# Designing a minibinder against an OCEL domain-containing protein

The target is an OCEL domain-containing protein from Amphimedon queenslandica.

Target sequence, possibly a single domain: MLVSIEPKQANPSSQYYIDGLDPDQQPYIPIEGNQESYEVYMQYKSYVEQRFKILYEMGQLEQKRIELESELHGEELKSTKSTTSFHRYNSILQKIVN

Starting binder sequence: MSKEEKRELKLLEEIIELIKEEKRKRKKLIKILWRMERPVDKSPGKSDDEHAKKYLKAIVKLIKKMKREMKRLDGLEERIERRKKRLKRVKR

Predicted complex (target, then binder):
């Protein structure tokens, strides 16, 4: 029986090398003639490439959370202090006009 | 506080809580990816074929887990979008 293909991690010259992973994080390349190994590799690559999207979107979510919490706190303050703020606003306007 | 203002505040709070949940689920996805990216065990005394089979089994299990969690994440994002649309209608 001829020896099977030795498992190899992708190297920078390979078509299977994944940008954004360190060399020691590279997956094993697909086994030639083995469709299952190719499909597993392609799914692995797809999820690794989505890692950067996931991290980017977490940063956007954090910014959105901060904006909404600021809006929430502002609405709570308006509810408790609307009358006082109205009078202070008018007083400030009078000082500016005069 | 008016009925519309109470509804607006409740929607805001719900969206904030759903965003916090989405962050937790995305962190879980990152942990799954980190486990997939770990080197497979290459202990002496096992053939290269045995190491490759163990690697394949582990990756297939993690891919299945990743698919389940991505589907759950999609559902959560739909819930957030529906509430954002309701919030826009309430503000008008």
């Amino acid at each position: 029986m001829l020896v099977s293909i030795e498992p190899k991690q992708a190297n920078p010259s390979s078509q299977y090398y994944i940008d954004g992973l360190d060399p020691d994080q590279q997956p094993y390349i697909p086994i030639e003639g083995n469709q299952e190994s190719y499909e597993v590799y392609m799914q692995y690559k797809s999820y690794v490439e989505q890692r950067f999207k996931i991290l980017y979107e977490m940063g956007q979510l954090e910014q959105k959370r901060i904006e909404l919490e600021s809006e929430l706190h502002g609405e709570e303050l308006k509810s408790t202090k609307s009358t006082t703020s109205f009078h202070r606003y008018n007083s400030i306007l009078q000082k500016i006009v005069n | 506080m008016s009925k519309e203002e109470k509804r607006e505040l409740k929607l805001l709070e719900e969206i904030i809580e759903l965003i916090k949940e989405e962050k937790r689920k995305r962190k879980k996805l990152i942990k799954i990816l980190w486990r997939m990216e770990r080197p497979v065990d290459k202990s002496p005394g096992k053939s290269d074929d045995e190491h490759a089979k163990k690697y394949l089994k582990a990756i297939v299990k993690l891919i299945k887990k990743m698919k389940r969690e991505m589907k759950r994440l999609d559902g959560l994002e739909e819930r957030i979008e529906r509430r954002k649309k309701r919030l826009k209608r309430v503000k008008r």

All structures and binding outcomes here are computed predictions, with no measurements behind them.

## The binder's second helix

What does I63M do at a binder isoleucine that rests against target V40 and Q43?

Result: The variant is predicted to bind far more weakly than the reference, the best design so far, which here is the starting binder. No reliable bound arrangement emerges. A compact, branched side chain may fit this spot better than long, flexible methionine.

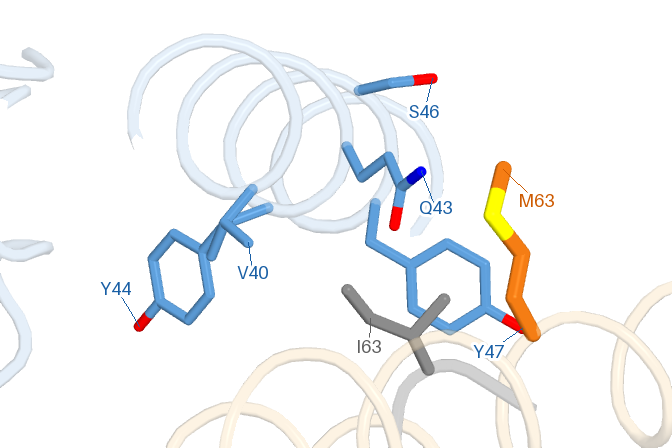
I63M beside target V40, Q43, Y44 and Y47, with the old side chain in gray, the new one in orange and target residues in blue. Dashes in these pictures mark polar contacts in a single prediction; the text counts only contacts that most of the models share.

How does D49T fare, given that binder D49 has no lasting contact with the target?

Result: It comes out far behind in the prediction, and the binder cannot be placed with confidence. Contacts do not explain this. Aspartate often stabilizes the first turn of a helix, so the cost may lie within the binder.

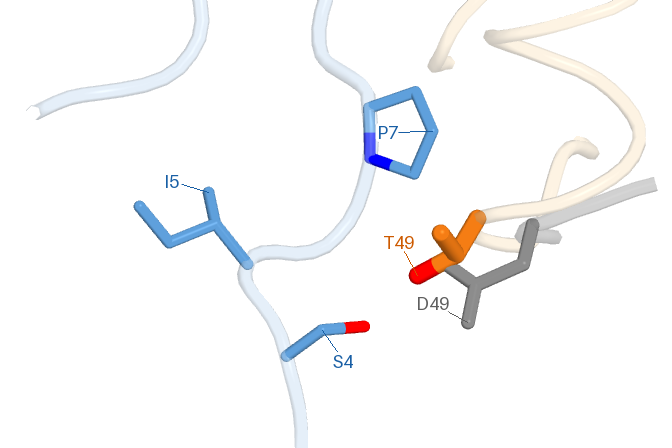
D49T laid onto the reference pose, near target S4, I5 and P7.

Binder Y55 lies against target Y28. What follows from Y55I?

Result: The change is computed to be strongly unfavorable, leaving the binding geometry uncertain. Isoleucine is hydrophobic but probably cannot replace the broad ring that meets the target's tyrosine.

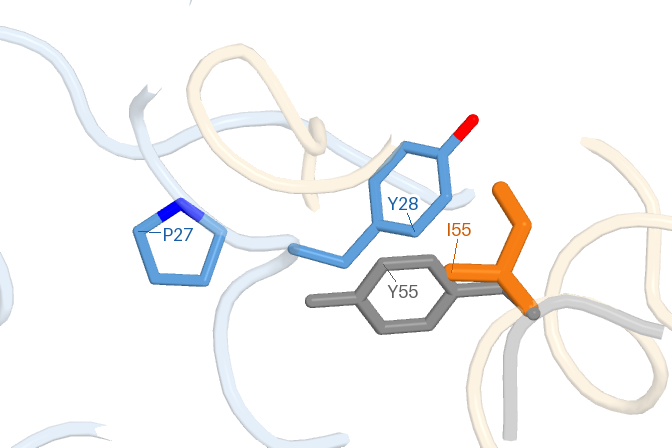
Y55I laid onto the reference pose, beside target P27 and Y28.

What happens with M66L+K67H, where binder M66 touches target Y47 and binder K67 hydrogen-bonds to target Q43?

Result: Much weaker binding is predicted, with no dependable model of the complex, so the starting binder remains the reference. Both new side chains are shorter and may fall short of their partners, but either change could be responsible.

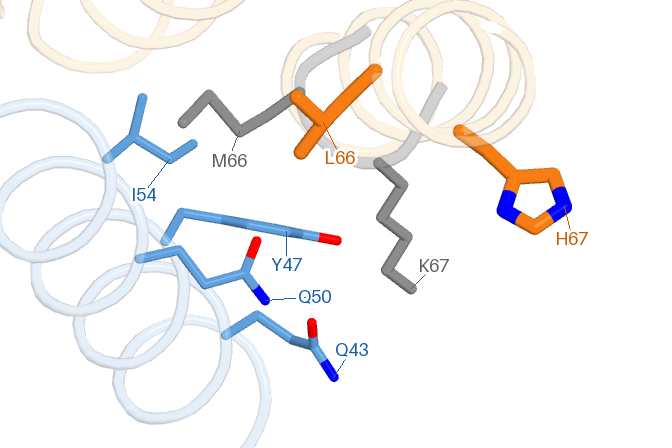
M66L+K67H with target Q43, Y47, Q50 and I54.

## The binder's first helix and position 52

Binder K23 forms a salt bridge with target E62. What is the effect of K23Y?

Result: This variant is predicted to bind more tightly and becomes the reference. Binder Y23 gives up the salt bridge and settles against target M58. Covering methionine with an aromatic ring may be worth more than an ion pair that competes with water.

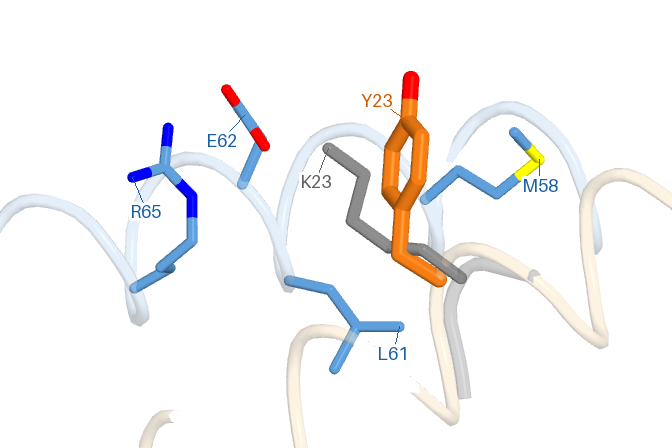
K23Y with target M58, L61, E62 and R65.

What does I16F do where the binder's isoleucine sits among target L68, E69 and L72?

Result: The prediction puts it far behind, and the change is dropped. No trustworthy bound structure is obtained. Isoleucine likely fills this space already, so a rigid, larger ring may push the helices apart.

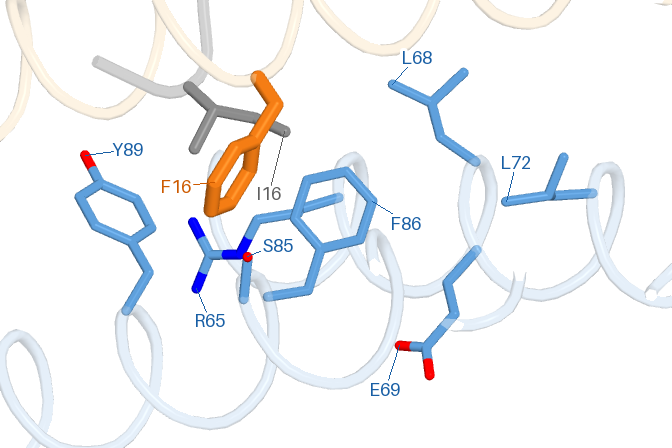
I16F among target R65, L68, E69, L72, F86 and Y89.

Binder K27 leans on target M58. How does K27G, which removes the side chain, compare?

Result: It is computed to be favorable and joins K23Y in the reference. Binder G27 only grazes target M58, while binder I63 gains contact with target Y44. The contacts give no clear explanation, although removing lysine might ease crowding near binder Y23.

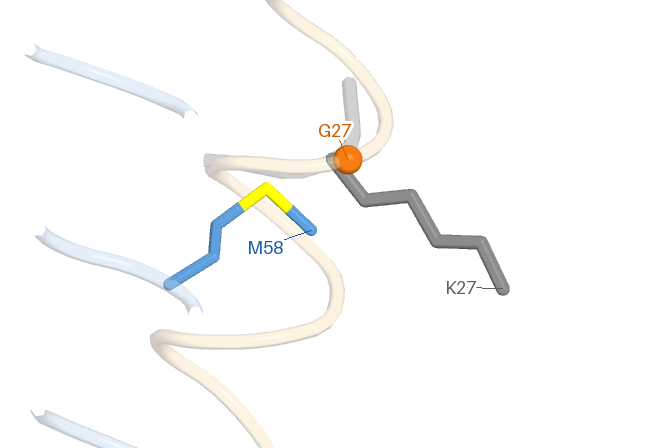
K27G beside target M58.

What comes of E13R+A52Y? Binder E13 touches target L72 near the like-charged target E76, while binder A52, on the second helix, meets target P7 and Y28.

Result: The pair comes out ahead in the prediction and is carried forward. Binder R13 keeps the contact with target L72 and forms a salt bridge with target E76, and binder Y52 reaches target I31 as well as P7 and Y28. Elsewhere, binder K42 meets target Q9, while binder V60 and I63 lose target V40 and Y44, respectively. Turning repulsion into attraction and covering more nonpolar surface are both plausible benefits, but their shares cannot be separated.

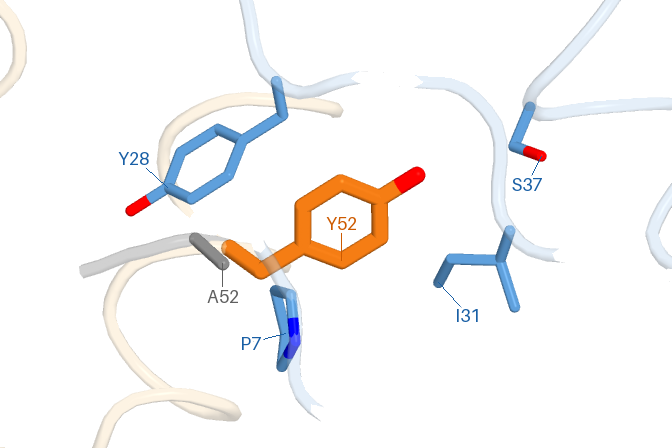
A52Y with target P7, Y28, I31 and S37.

## The binder's connecting loop and the turns leading into it

Binder I30 contacts target I54 and L55, and binder S43 in the loop has no regular partner. What does I30V+S43F do?

Result: Predicted binding is about the same, and the reference stays. Binder V30 retains only target L55, and binder F43 finds no lasting contact. Gains elsewhere, such as a hydrogen bond from binder H51 to target Y28, may offset the losses.

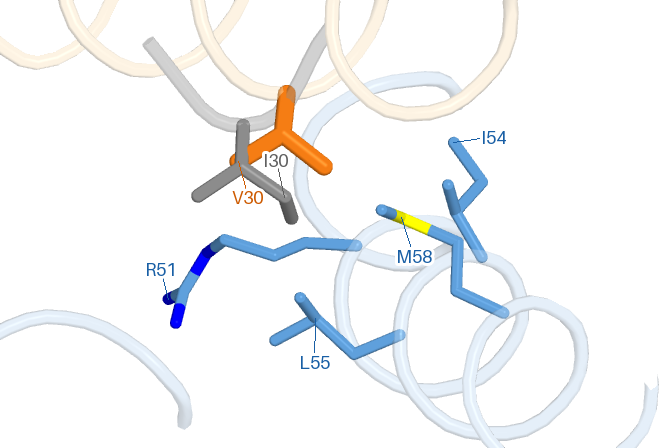
I30V with target R51, I54, L55 and M58.

What about P44Q, at a binder loop proline with no persistent target contact?

Result: It comes out level in the prediction and is not kept. The glutamine also stays free of the target. Binder H51 gains target Y28 while binder V40 loses its backbone hydrogen bond to target D24, suggesting a rearrangement without net benefit.

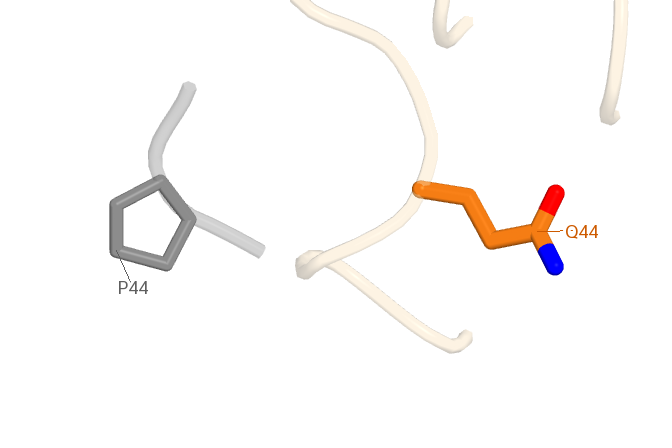
P44Q with the reference binder laid onto the new pose and no target residue close enough to draw.

Binder L33 sits against target Y47 and R51. How does L33F fare?

Result: It is predicted to bind much more weakly and is set aside. Binder F33 keeps those partners and adds target I54, while binder M36 loses target Y47. That loss also occurs in neutral variants, so the contacts do not explain the drop. The larger ring may strain the fit.

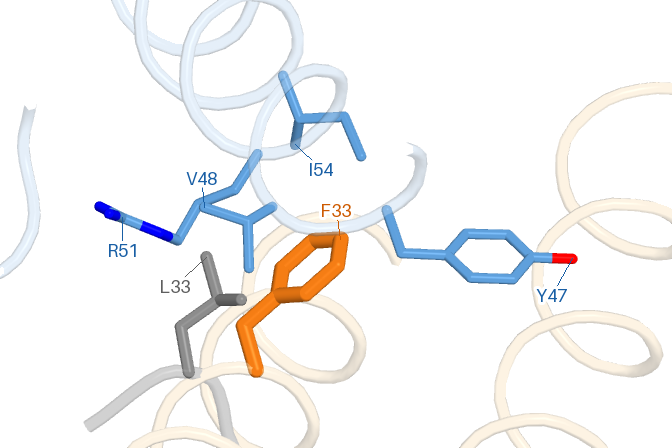
L33F with target Y47, V48, R51 and I54.

What is the effect of W34L, at a binder tryptophan that makes no sustained target contact?

Result: The change is computed to be neutral, leaving the reference as it is. Leucine finds no partner either, so this position probably contributes little to the interface.

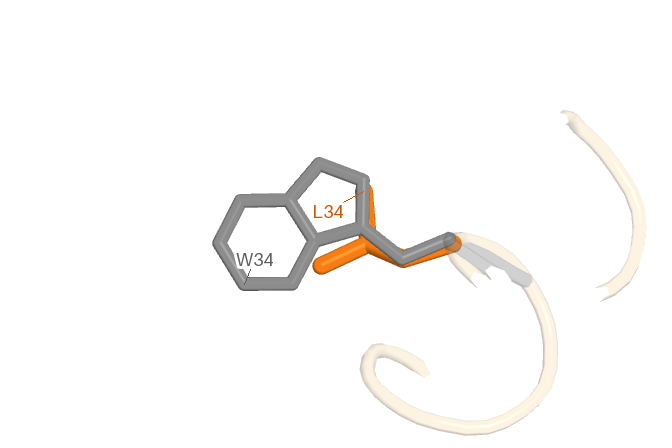
W34L, with no target residue near enough to be shown.

Binder V40 touches target Q9 and Y28, and its backbone hydrogen-bonds to that of target D24. What happens with V40A?

Result: The variant falls behind in the prediction, so valine stays. Binder A40 holds only target Y28, and the hydrogen bonds from binder E37 to target Q25 and binder K42 to target Q9 disappear. Valine's bulk probably helps seat the loop.

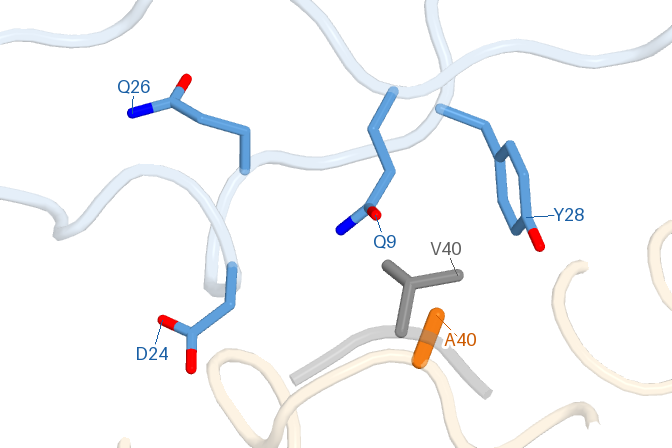
Binder change V40A with target Q9, D24, Q26 and Y28.

How do the two changes in W34L+P44Q behave together, when neither original binder residue steadily touches the target?

Result: Predicted binding is essentially unchanged, and neither is adopted. The new side chains remain unengaged. Binder H51 and Y55 gain hydrogen bonds to target Y28 as binder V40 loses target Q9 and D24, apparently an even trade.

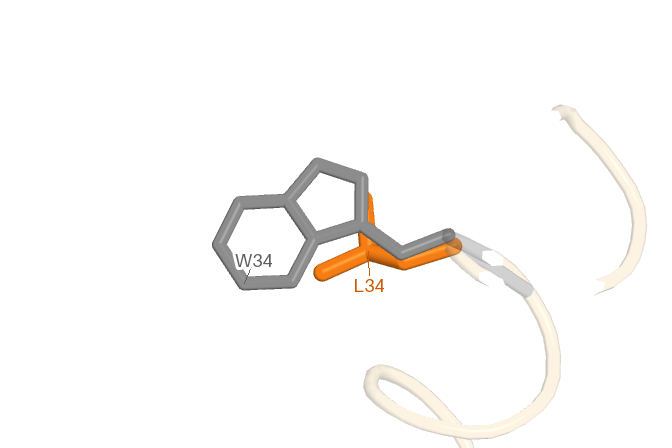
W34L in the combined variant, with no target residue within drawing range.

Binder S43 and G45 both lack stable partners on the target. What does S43F+G45A do?

Result: It draws level in the prediction, and the reference holds. Binder F43 brushes target Y28, while binder A45 rests on target P7 and Y28 and makes a backbone hydrogen bond to the latter. Binder E37 loses target Q25 and V48, however, which may cancel the gain.

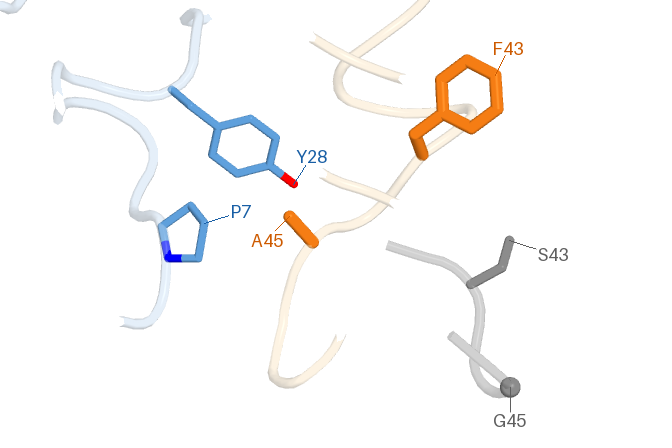
S43F+G45A near target P7 and Y28, with the reference binder laid onto the new pose.

## The opening turns of the binder's helices

What follows from L9G+L12E, where binder L9 touches target E75 and binder L12 touches target L68, E71 and L72?

Result: The pair is computed to be roughly neutral and is not retained. Binder G9 loses its contact, and binder E12 keeps target L72 but sits near the like-charged target E71. Binder I16 also loses target L72. The contacts alone would suggest a penalty, so this edge of the interface may carry little weight.

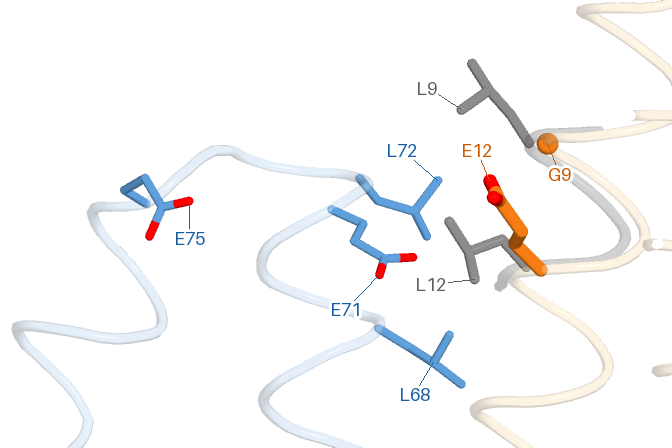
L9G+L12E with target L68, E71, L72 and E75.

How does L9I compare, at the same binder leucine beside target E75?

Result: It is predicted to bind about as tightly as the reference, which stays. Binder I9 reaches target L72, E75 and E76, and binder I15 picks up target L68. Extra contact without benefit again suggests a tolerant edge.

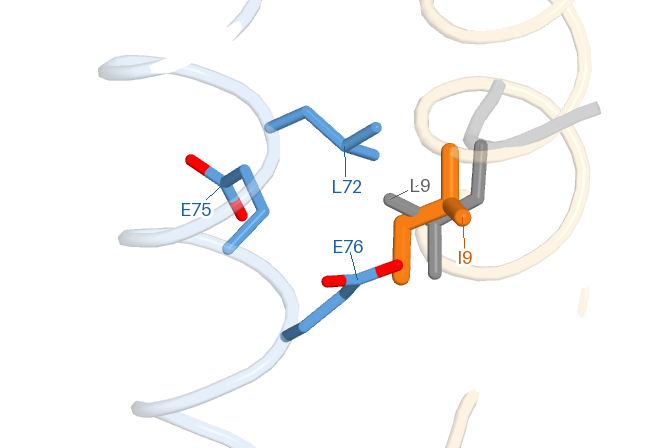
L9I with target L72, E75 and E76.

Binder M1 only skims target S79, and binder E17 has no settled partner. What does M1D+E17K do?

Result: The prediction shows no real difference, and both changes are left out. Binder D1 lightly touches target S85, while binder K17 remains unengaged. Both charges probably stay largely in water.

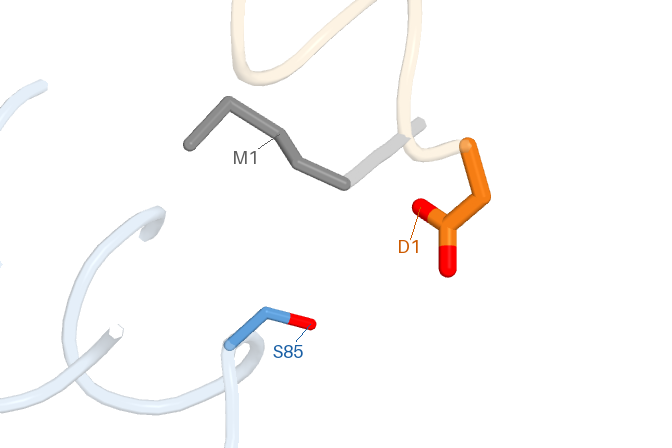
M1D near target S85, with the reference binder laid onto the new pose.

What happens with Y52P, where the binder's tyrosine covers target P7, Y28 and I31?

Result: The change is computed to be highly unfavorable, and tyrosine is kept. Binder P52 makes no lasting contact, binder E37 loses target V48, and binder V40 loses target Q9. Proline removes the ring's packing and, lacking a backbone amide hydrogen, may also distort the helix.

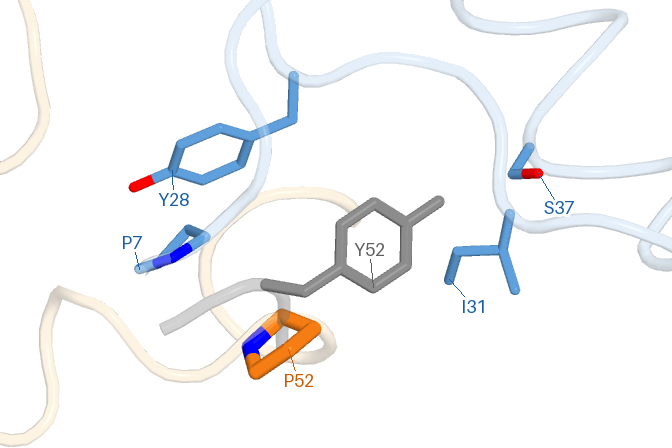
Y52P with target P7, Y28, I31 and S37.

## The whole interface

The best design overall carries E13R+K23Y+K27G+A52Y. It is predicted to bind far more tightly than the starting binder, and its interface is modelled with confidence.

Final binder sequence: MSKEEKRELKLLREIIELIKEEYRKRGKLIKILWRMERPVDKSPGKSDDEHYKKYLKAIVKLIKKMKREMKRLDGLEERIERRKKRLKRVKR

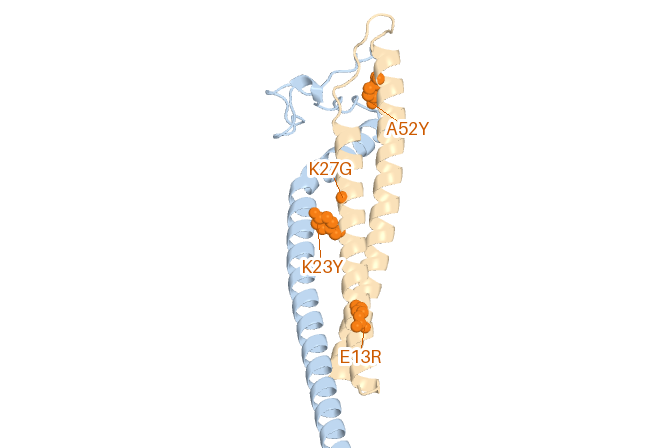
The final complex, with the target in pale blue, the binder in pale orange and side chains that differ from the start as orange spheres.

Along the binder's first helix, the predictions favor medium-sized aliphatic side chains at I16, against target L68 and L72, and at L33, against target Y47 and R51. Near target M58, they prefer tyrosine at binder position 23 and, with that tyrosine present, glycine at 27 over the original lysines. Charge pairs flank this surface: binder R13, K20, R26 and E37 meet target E76, E69, E57 and R51, respectively. Of these, only R13 is tested, and only together with Y52.

Around target Y28, the favored binder has valine at loop position 40 and aromatic rings at 52 and 55. The predictions also favor keeping binder D49, despite its lack of direct contact, along with binder I63 and the M66 and K67 pair facing target V40, Q43 and Y47.

They argue against phenylalanine at binder position 16 or 33, alanine at 40, threonine at 49, proline at 52, isoleucine at 55 and methionine at 63. The variants at binder positions 1, 9, 12, 17, 30, 34 and 43 to 45 make little predicted difference, even when they add contacts. This target appears to reward side chains of suitable size and shape at the sensitive positions more than extra contact elsewhere.